Engineer: A glutamate stands out on a helix of our target, its charge set among largely hydrophobic neighbours. The target is a bacterial integration host factor-like helix-two turn-helix domain-containing protein, and the binder is a nanobody, numbered sequentially rather than by an antibody scheme.

The target sequence: MPNDQLRYSKQISDQGRERSVEVRRERAALKERLKAGEIAPVDVLNDESRAAAKIRMFAFLKNCPGVGAVGARTLLRALGLSETKTIRSLGPVQKARILTALEMIAGGVRVDRVAEIIMSER

The starting binder: QVQLVESGGGLVQAGGSLRLSCAASGFTFGSSVLAWFRRAPGKEREFVAAIHLVFGLTFYTDSVKGRFTISRDHAKNTVSLQMNSLRPEDTAVYYCATFSFRLRKSYWGQGTRVTVSA

Predicted complex (target, then binder):
Amino acid sequence: MPNDQLRYSKQISDQGRERSVEVRRERAALKERLKAGEIAPVDVLNDESRAAAKIRMFAFLKNCPGVGAVGARTLLRALGLSETKTIRSLGPVQKARILTALEMIAGGVRVDRVAEIIMSER
Amino acid sequence: QVQLVESGGGLVQAGGSLRLSCAASGFTFGSSVLAWFRRAPGKEREFVAAIHLVFGLTFYTDSVKGRFTISRDHAKNTVSLQMNSLRPEDTAVYYCATFSFRLRKSYWGQGTRVTVSA
């Protein structure tokens, strides 16, 4: 097989490119499903896939029910998290604090009140 | 189906203590939060305390910090609210609540009345 080394390198490179495109599609789909209420925030935070792991905190929070872009910034400030921090970089305690905030919002507590409660616990 | 039942309410003098319990059934403790809310006469329902059922993280509204303690018992599937140094302002119907993101539904108990006399 002439050029086996070149074909092997190209095959690996093509597989990496195809996987990267697939991951981006999966990530977009997760964000769309989250916004639509088709997947719960807890399931996205605990999703071990590369797609979920790369979702940034601002994008995650603003797509959660009841939050929006303004609410996401308010929550990030209260949680002490940057907008660009990814789900992969979250520890279990940070995930628990995020989920507590989101569950209170789902229960009808205003985002600004939730932020105060979360900040006062820091 | 999720059911929440509160108990432990009653009449107590200011400075006294009560322990409320919330018995939960129909769901497993996992990544859920269970919270206590209260509604005083003529007022809107307000947040009192919450606990993360897996990690045990607790949250309190400012007016109850240092006086109330929320805790959980995984074996009995219950959450308690120990209320010390009670004040007349704590008089309310107390509700426990939890939420299902998958069902997009909130679950509330029927409430337990706490009356704190001066």
């Amino acid at each position: 097989m002439p050029n086996d080394q070149l074909r092997y390198s190209k095959q690996i490179s093509d597989q990496g490119r195809e996987r990267s495109v697939e991951v981006r599609r999966e990530r977009a789909a997760l964000k769309e499903r989250l916004k639509a209420g088709e997947i719960a925030p807890v399931d996205v935070l605990n999703d071990e896939s590369r797609a979920a792991a790369k979702i940034r905190m601002f994008a995650f929070l603003k797509n959660c029910p009841g939050v929006g872009a303004v609410g996401a910034r308010t929550l990030l400030r209260a949680l002490g998290l940057s907008e660009t921090k990814t789900i992969r970089s979250l520890g279990p305690v940070q995930k628990a604090r995020i989920l507590t905030a989101l569950e209170m919002i789902a229960g009808g507590v205003r985002v600004d009140r939730v932020a105060e409660i979360i900040m006062s616990e820091r | 189906q999720v059911q929440l039942v509160e108990s432990g309410g009653g009449l107590v003098q200011a400075g006294g203590s009560l322990r409320l319990s919330c018995a939960a059934s129909g769901f497993t403790f996992g990544s859920s939060v269970l919270a206590w809310f209260r509604r005083a006469p003529g007022k809107e329902r307000e947040f009192v305390a919450a606990i993360h059922l897996v990690f045990g993280l607790t949250f309190y509204t400012d007016s109850v910090k240092g006086r109330f303690t929320i805790s959980r018992d995984h074996a009995k599937n219950t959450v308690s609210l120990q209320m010390n140094s009670l004040r007349p302002e704590d008089t309310a119907v107390y509700y426990c609540a939890t939420f299902s993101f998958r069902l997009r539904k909130s679950y509330w108990g029927q409430g337990t009345r706490v009356t704190v006399s001066a």

Analyst: That glutamate is Glu103, which meets the binder's CDR1 and CDR3 loops. All structures and binding effects here are computed, not measured, and may be mistaken.

Engineer: How would binding shift if the binder takes on V33R and H52L?

Analyst: It is predicted to weaken greatly, so the start remains the incumbent, our best design so far. Val33 in CDR1 rests against target Thr100 and Glu103, and His52 in CDR2 against target Ala96. The variant has no reliable placement on the target, and this step cannot separate the two mutations.

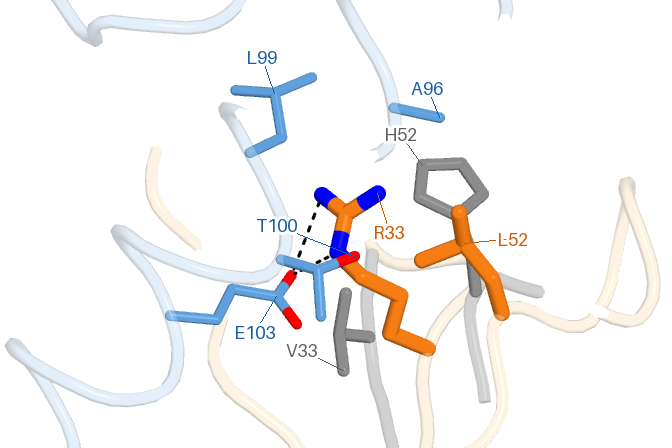
V33R and H52L near target Ala96, Thr100 and Glu103, with old side chains gray, new ones orange and target residues blue. Throughout, dashed lines are the polar contacts of just the one model drawn; the text counts only contacts that most of the models share.

Engineer: How do S32A and F59Y affect the thermodynamic favourability of binding?

Analyst: It goes up in the prediction, and both are carried forward. In CDR2, Tyr59 keeps phenylalanine's contacts with target Thr100, Ile117, Ile118 and Glu121 and adds Met104. Ala32 in CDR1 only grazes the target, while binder Phe99 loses its packing against Glu103. Either mutation could account for the gain.

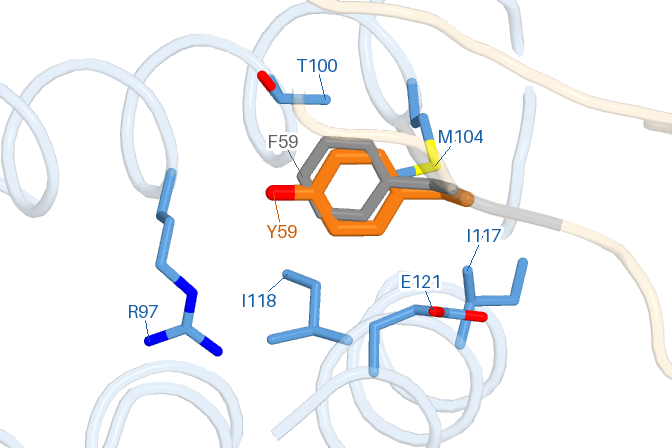
F59Y among target Thr100, Met104, Ile117, Ile118 and Glu121.

Engineer: Is S31T likely to make the binder stickier?

Analyst: No, it is predicted to be less sticky than the incumbent. Either side chain at this CDR1 position just brushes target Glu103, but binder Tyr59 loses target Met104. The added methyl group may shift how the binder sits.

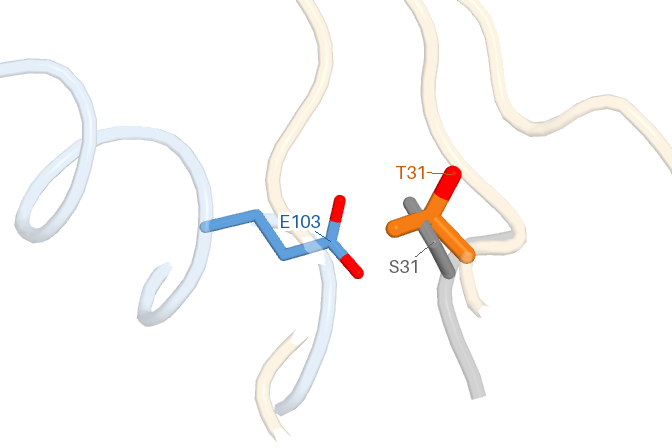
S31T beside target Glu103.

Engineer: Do T58H and T98F together weaken or strengthen the association?

Analyst: Neither, as modelled, so the incumbent stays. Thr58 in CDR2 and Thr98 in CDR3 hardly reach the target, and their replacements make no lasting contact. Nearby contacts rearrange, with binder His52 trading target Ala96 for Thr100, to no evident net benefit.

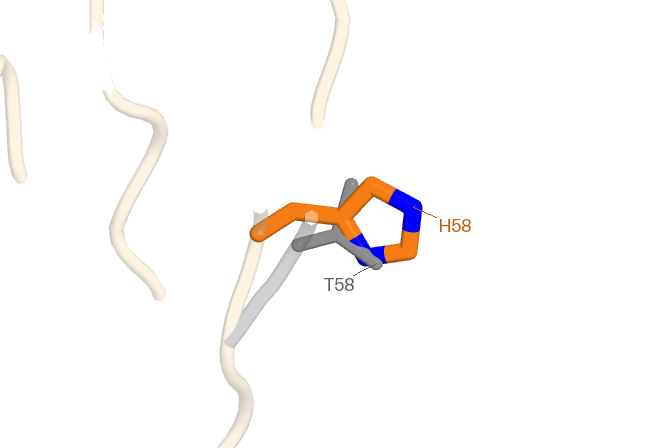
T58H, with no target residue close enough to draw.

Engineer: If V33F goes in, is the complex more or less stable?

Analyst: About equally stable by prediction, and the mutation is not kept. Valine lies against target Thr100 and Glu103, whereas phenylalanine retains only Glu103. The position seems to accept a larger hydrophobic group without profiting from the ring.

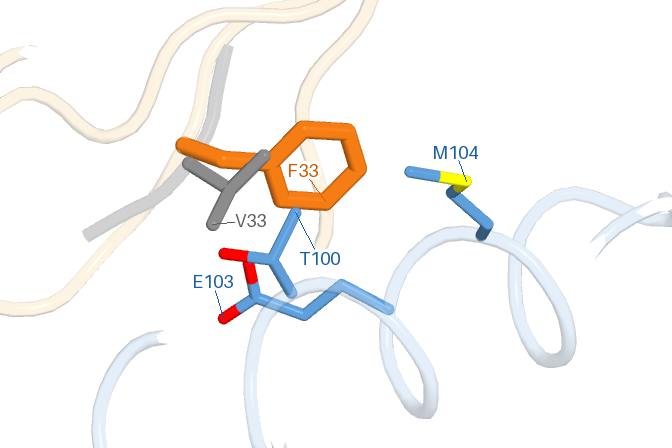
V33F near target Thr100, Glu103 and Met104.

Engineer: Assess whether F101L is likely to gain or lose affinity.

Analyst: A large gain is predicted, making this the incumbent. Phe101 in CDR3 spreads across target Ala40, Pro41, Leu102 and Glu103, while leucine holds just the last two. Binder Phe99 also exchanges target Ala106 for Glu103 and Gly107. The smaller side chain may let the loop settle better against the helix, so fit could matter more than reach.

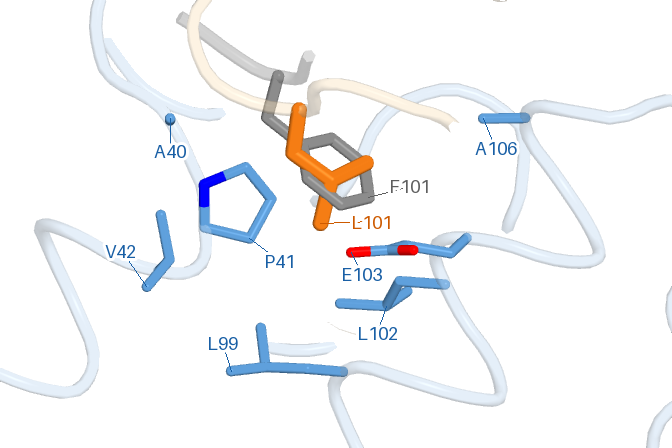
F101L among target Ala40, Pro41, Leu102 and Glu103.

Engineer: How would binding shift with H52L alone?

Analyst: It would weaken sharply, according to the prediction. Leucine still meets target Ala96, but binder Ala32 loses its backbone hydrogen bond to Glu103, and framework Phe37 and Phe47 lose target Val109 and Met104. New contacts elsewhere apparently fail to compensate. Histidine's flat, polar ring may help set the angle of the whole binder.

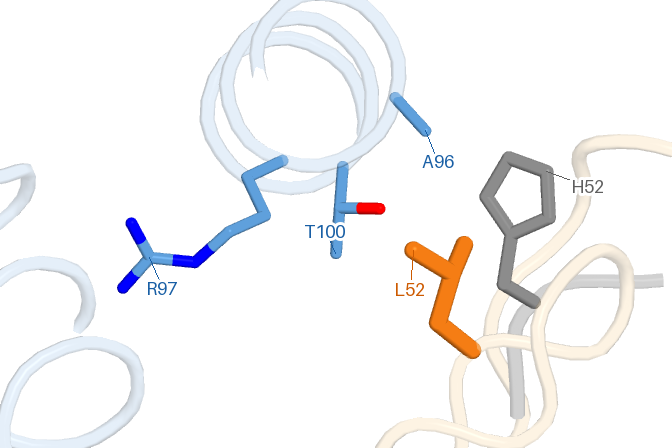
H52L beside target Ala96, Arg97 and Thr100.

Engineer: What do A50L and Y59R do to the favourability of binding?

Analyst: The computed favourability goes down. Leu50 in CDR2 presses on target Met104, which alanine scarcely reaches. Arg59 forms a salt bridge with target Glu121, but gives up tyrosine's hydrophobic contacts and sits near the like charge of target Arg97. That trade may be costly, though Leu50 could share the blame.

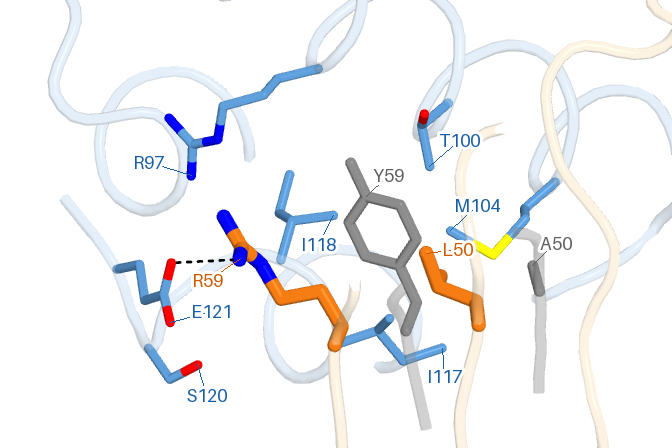
Y59R and A50L near target Arg97, Met104 and Glu121.

Engineer: Are Y59F and L101F likely to make the binder stickier?

Analyst: No, less sticky is the prediction. Phe59 loses target Met104, and Phe101 again reaches out to target Ala40 and Pro41, along with Ala106. Binder Lys65 also loses a hydrogen bond to target Ser120. The earlier step with F101L alone points to position 101 as the likelier cause.

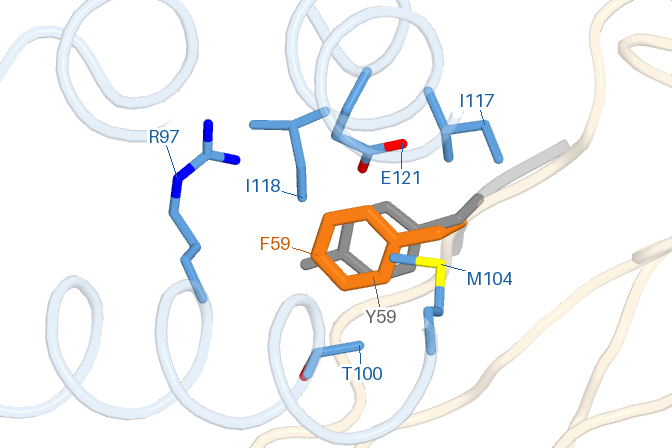
Y59F near target Thr100, Met104, Ile117 and Ile118.

Engineer: Does T58N weaken or strengthen the association?

Analyst: It weakens the modelled association. Threonine and asparagine both merely skim target Glu121, but the binder's framework Lys65 loses a salt bridge to that glutamate. The cost may therefore be indirect.

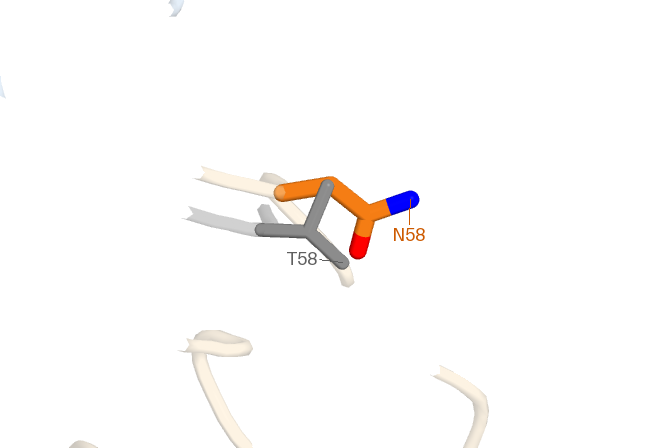
T58N, with no target residue within drawing range.

Engineer: With H52V and R104G, is the complex more or less stable?

Analyst: Far less stable, as computed. Valine loses histidine's contact with target Ala96, and glycine in CDR3 loses arginine's faint touch on target Gly37. Neither finds a steady partner. The result echoes H52L, although glycine could also loosen its loop.

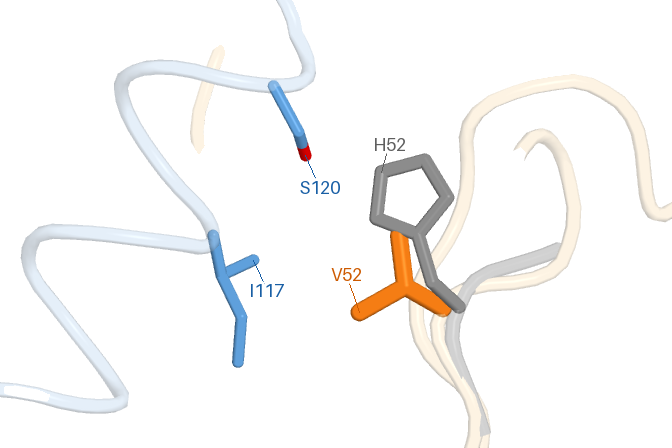
H52V near target Ile117 and Ser120, with the old binder laid onto the new pose.

Engineer: Is H52I likely to gain or lose affinity?

Analyst: It is expected to lose a great deal. Isoleucine leans on target Thr100 instead of Ala96, and binder Tyr59 loses Thr100. As with leucine, the bond from binder Ala32 to Glu103 disappears, and binder Phe47 leaves target Met104. Branched aliphatic side chains seem poor substitutes for this ring.

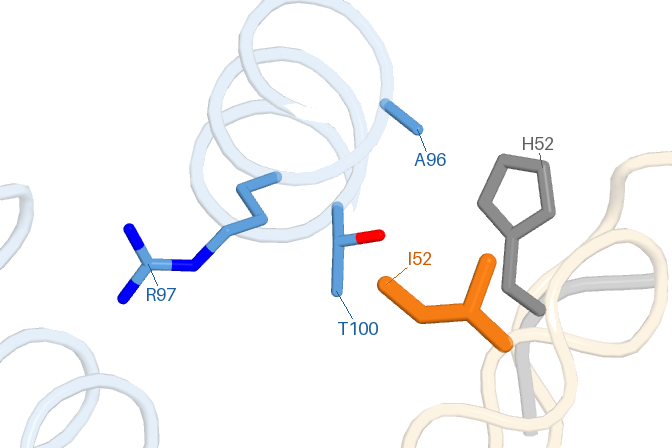
H52I beside target Ala96, Arg97 and Thr100.

Engineer: How would binding respond to T58K and L101Q?

Analyst: It is predicted to weaken greatly. Gln101 hydrogen-bonds to the backbone of target Val42 but gives up leucine's contact with target Leu102. Lys58, like threonine, hardly meets target Glu121, and binder Lys65 loses its salt bridge there. Both mutations may contribute, since an amide in a greasy spot can cost more in shed water than a hydrogen bond repays.

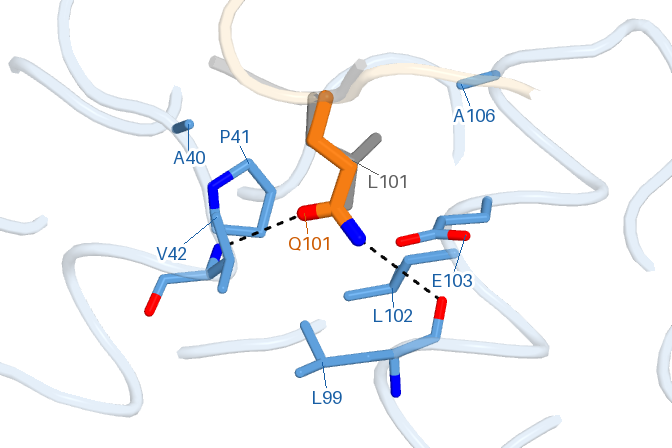
L101Q among target Pro41, Val42, Leu102 and Glu103.

Engineer: How is the favourability of binding affected by V33I and F55M?

Analyst: It rises in the prediction, and this becomes the incumbent. Ile33 keeps valine's contacts, including the backbone hydrogen bond to Glu103. Met55 in CDR2 covers target Pro92, Val93 and Ala96, as phenylalanine does. Elsewhere, binder Phe99 gains target Ala106 and binder Leu101 gains target Pro41. A snugger overall fit is plausible, but neither mutation can take the credit alone.

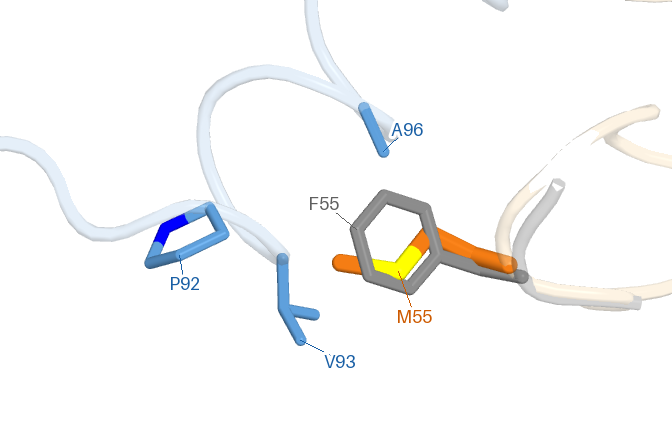
F55M beside target Pro92, Val93 and Ala96.

Engineer: Would Y59F by itself make the binder stickier?

Analyst: No, predicted binding is about unchanged, and tyrosine stays. Phenylalanine loses target Glu121 but keeps Thr100, Met104, Ile117 and Ile118. This suggests that the ring does the work and the hydroxyl adds little.

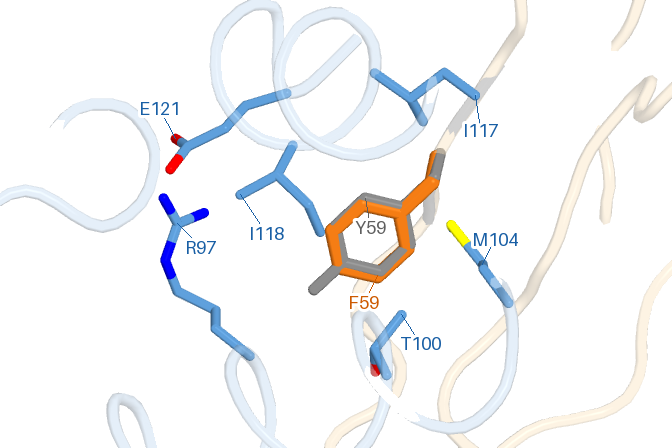
Y59F among target Thr100, Met104, Ile117, Ile118 and Glu121.

Engineer: Do Y59E and R102Y weaken or strengthen the association?

Analyst: They weaken it severely in the model. The pair removes the ring at 59 and the CDR3 arginine that forms a salt bridge with target Asp43. Glutamate might also be repelled by target Glu121, but with no dependable bound arrangement, the new contacts are unknown.

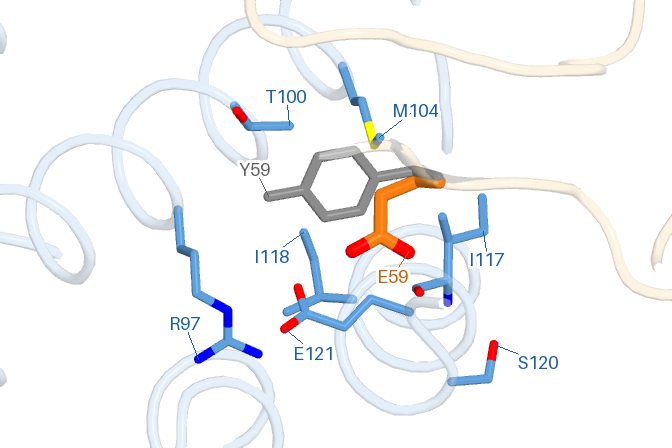
Y59E near target Arg97, Ile117 and Glu121, with the variant laid onto the earlier design's pose.

Engineer: If L101K and R104S go in, is the complex more or less stable?

Analyst: Much less stable, by prediction. In the incumbent, Leu101 nestles against target Pro41, Leu102 and Glu103, and Arg104 hydrogen-bonds to the backbone of target Gly37. The variant cannot be placed with confidence. A charge may suit leucine's niche poorly, and removing the arginine could add to the cost.

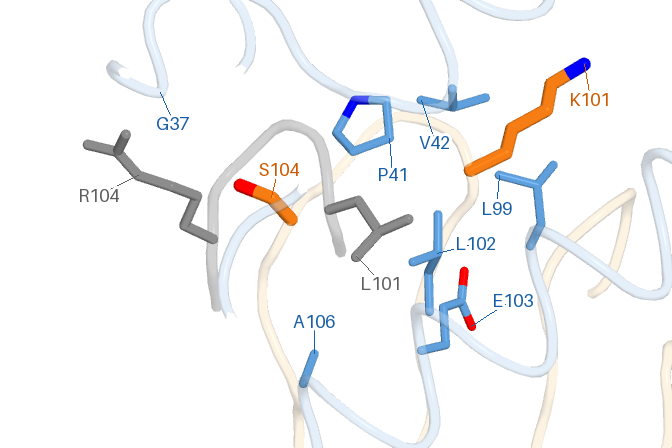
L101K and R104S near target Gly37, Pro41 and Leu102, with the variant laid onto the earlier design's pose.

Engineer: Assess whether Y59I with S106F gains or loses affinity.

Analyst: A large loss is expected. Isoleucine is hydrophobic but may not span the patch that Tyr59 covers, while phenylalanine adds bulk to CDR3 where serine only grazes target Ala106. How this variant sits is too uncertain for contacts to explain the result.

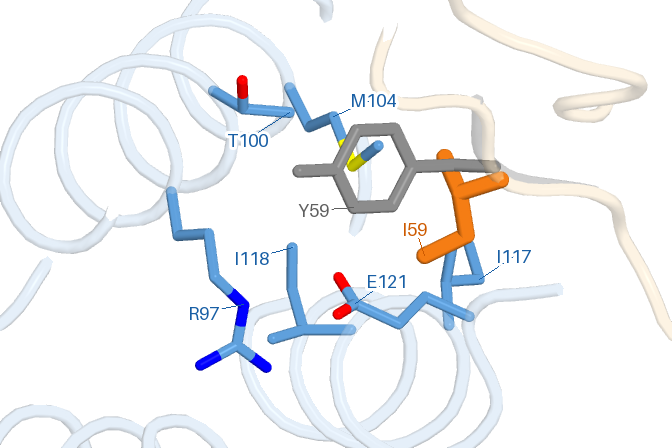
Y59I near target Thr100, Met104 and Ile117, with the variant laid onto the earlier design's pose.

Engineer: How would binding shift with S31K?

Analyst: It is predicted to weaken sharply. Despite its opposite charge, lysine only brushes target Glu103, as serine does. Meanwhile binder Ala32 loses its backbone bond to Glu103, Tyr59 loses target Met104, and Phe99 loses target Ala106. As with threonine, a larger side chain here seems to disturb the binder's seating.

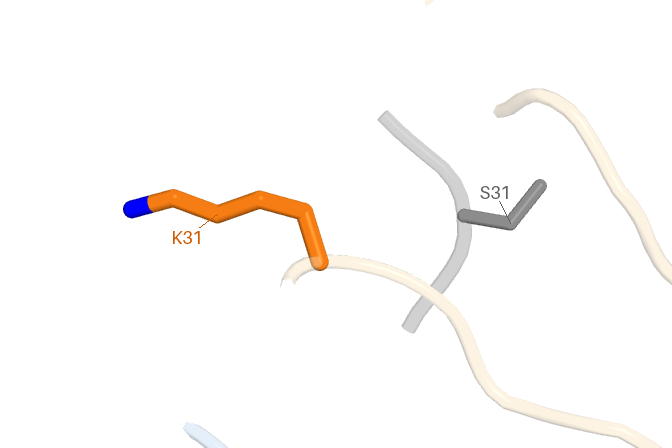
S31K, with the old binder laid onto the new pose and no target residue close enough to draw.

Engineer: Which design comes out best overall?

Analyst: The incumbent carrying S32A, V33I, F55M, F59Y and F101L. It has a confidently modelled interface and is predicted to bind far better than the start.

Its sequence: QVQLVESGGGLVQAGGSLRLSCAASGFTFGSAILAWFRRAPGKEREFVAAIHLVMGLTYYTDSVKGRFTISRDHAKNTVSLQMNSLRPEDTAVYYCATFSLRLRKSYWGQGTRVTVSA

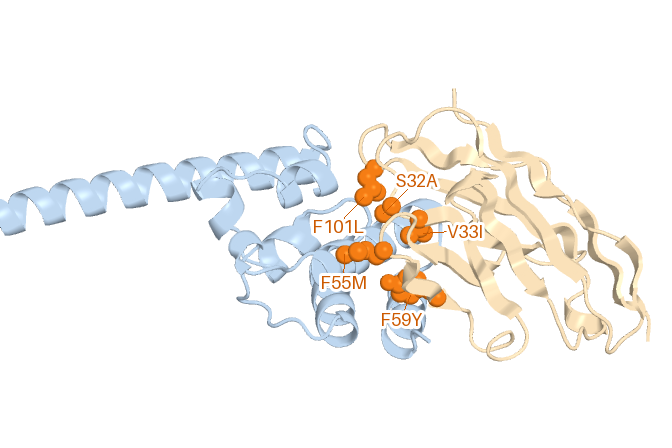
The whole final complex, with the target pale blue, the binder pale orange and side chains that differ from the start as orange spheres.

Engineer: What does this target want from a binder?

Analyst: The predictions favour hydrophobic packing along the helix that bears Glu103, with the glutamate itself held by backbone hydrogen bonds from binder positions 32 and 33. On the binder, they favour histidine at 52, an aromatic ring at 59 and leucine over phenylalanine at 101. Position 33 accepts several hydrophobic side chains, with isoleucine doing best when paired with methionine at 55.

Around these, binder Phe37, Phe47 and Phe99 extend the packing. Polar links run from binder Thr61, Lys65, Arg102 and Arg104 to target Arg113, Ser120, Asp43 and Gly37 respectively, though no step isolates their value.

The predictions disfavour branched aliphatic residues at 52, threonine or lysine at 31, and asparagine at 58, so even positions that scarcely meet the target deserve care. They also argue against nonaromatic residues at 59 and polar or charged ones at 101, with less certainty because those mutations appear only in pairs.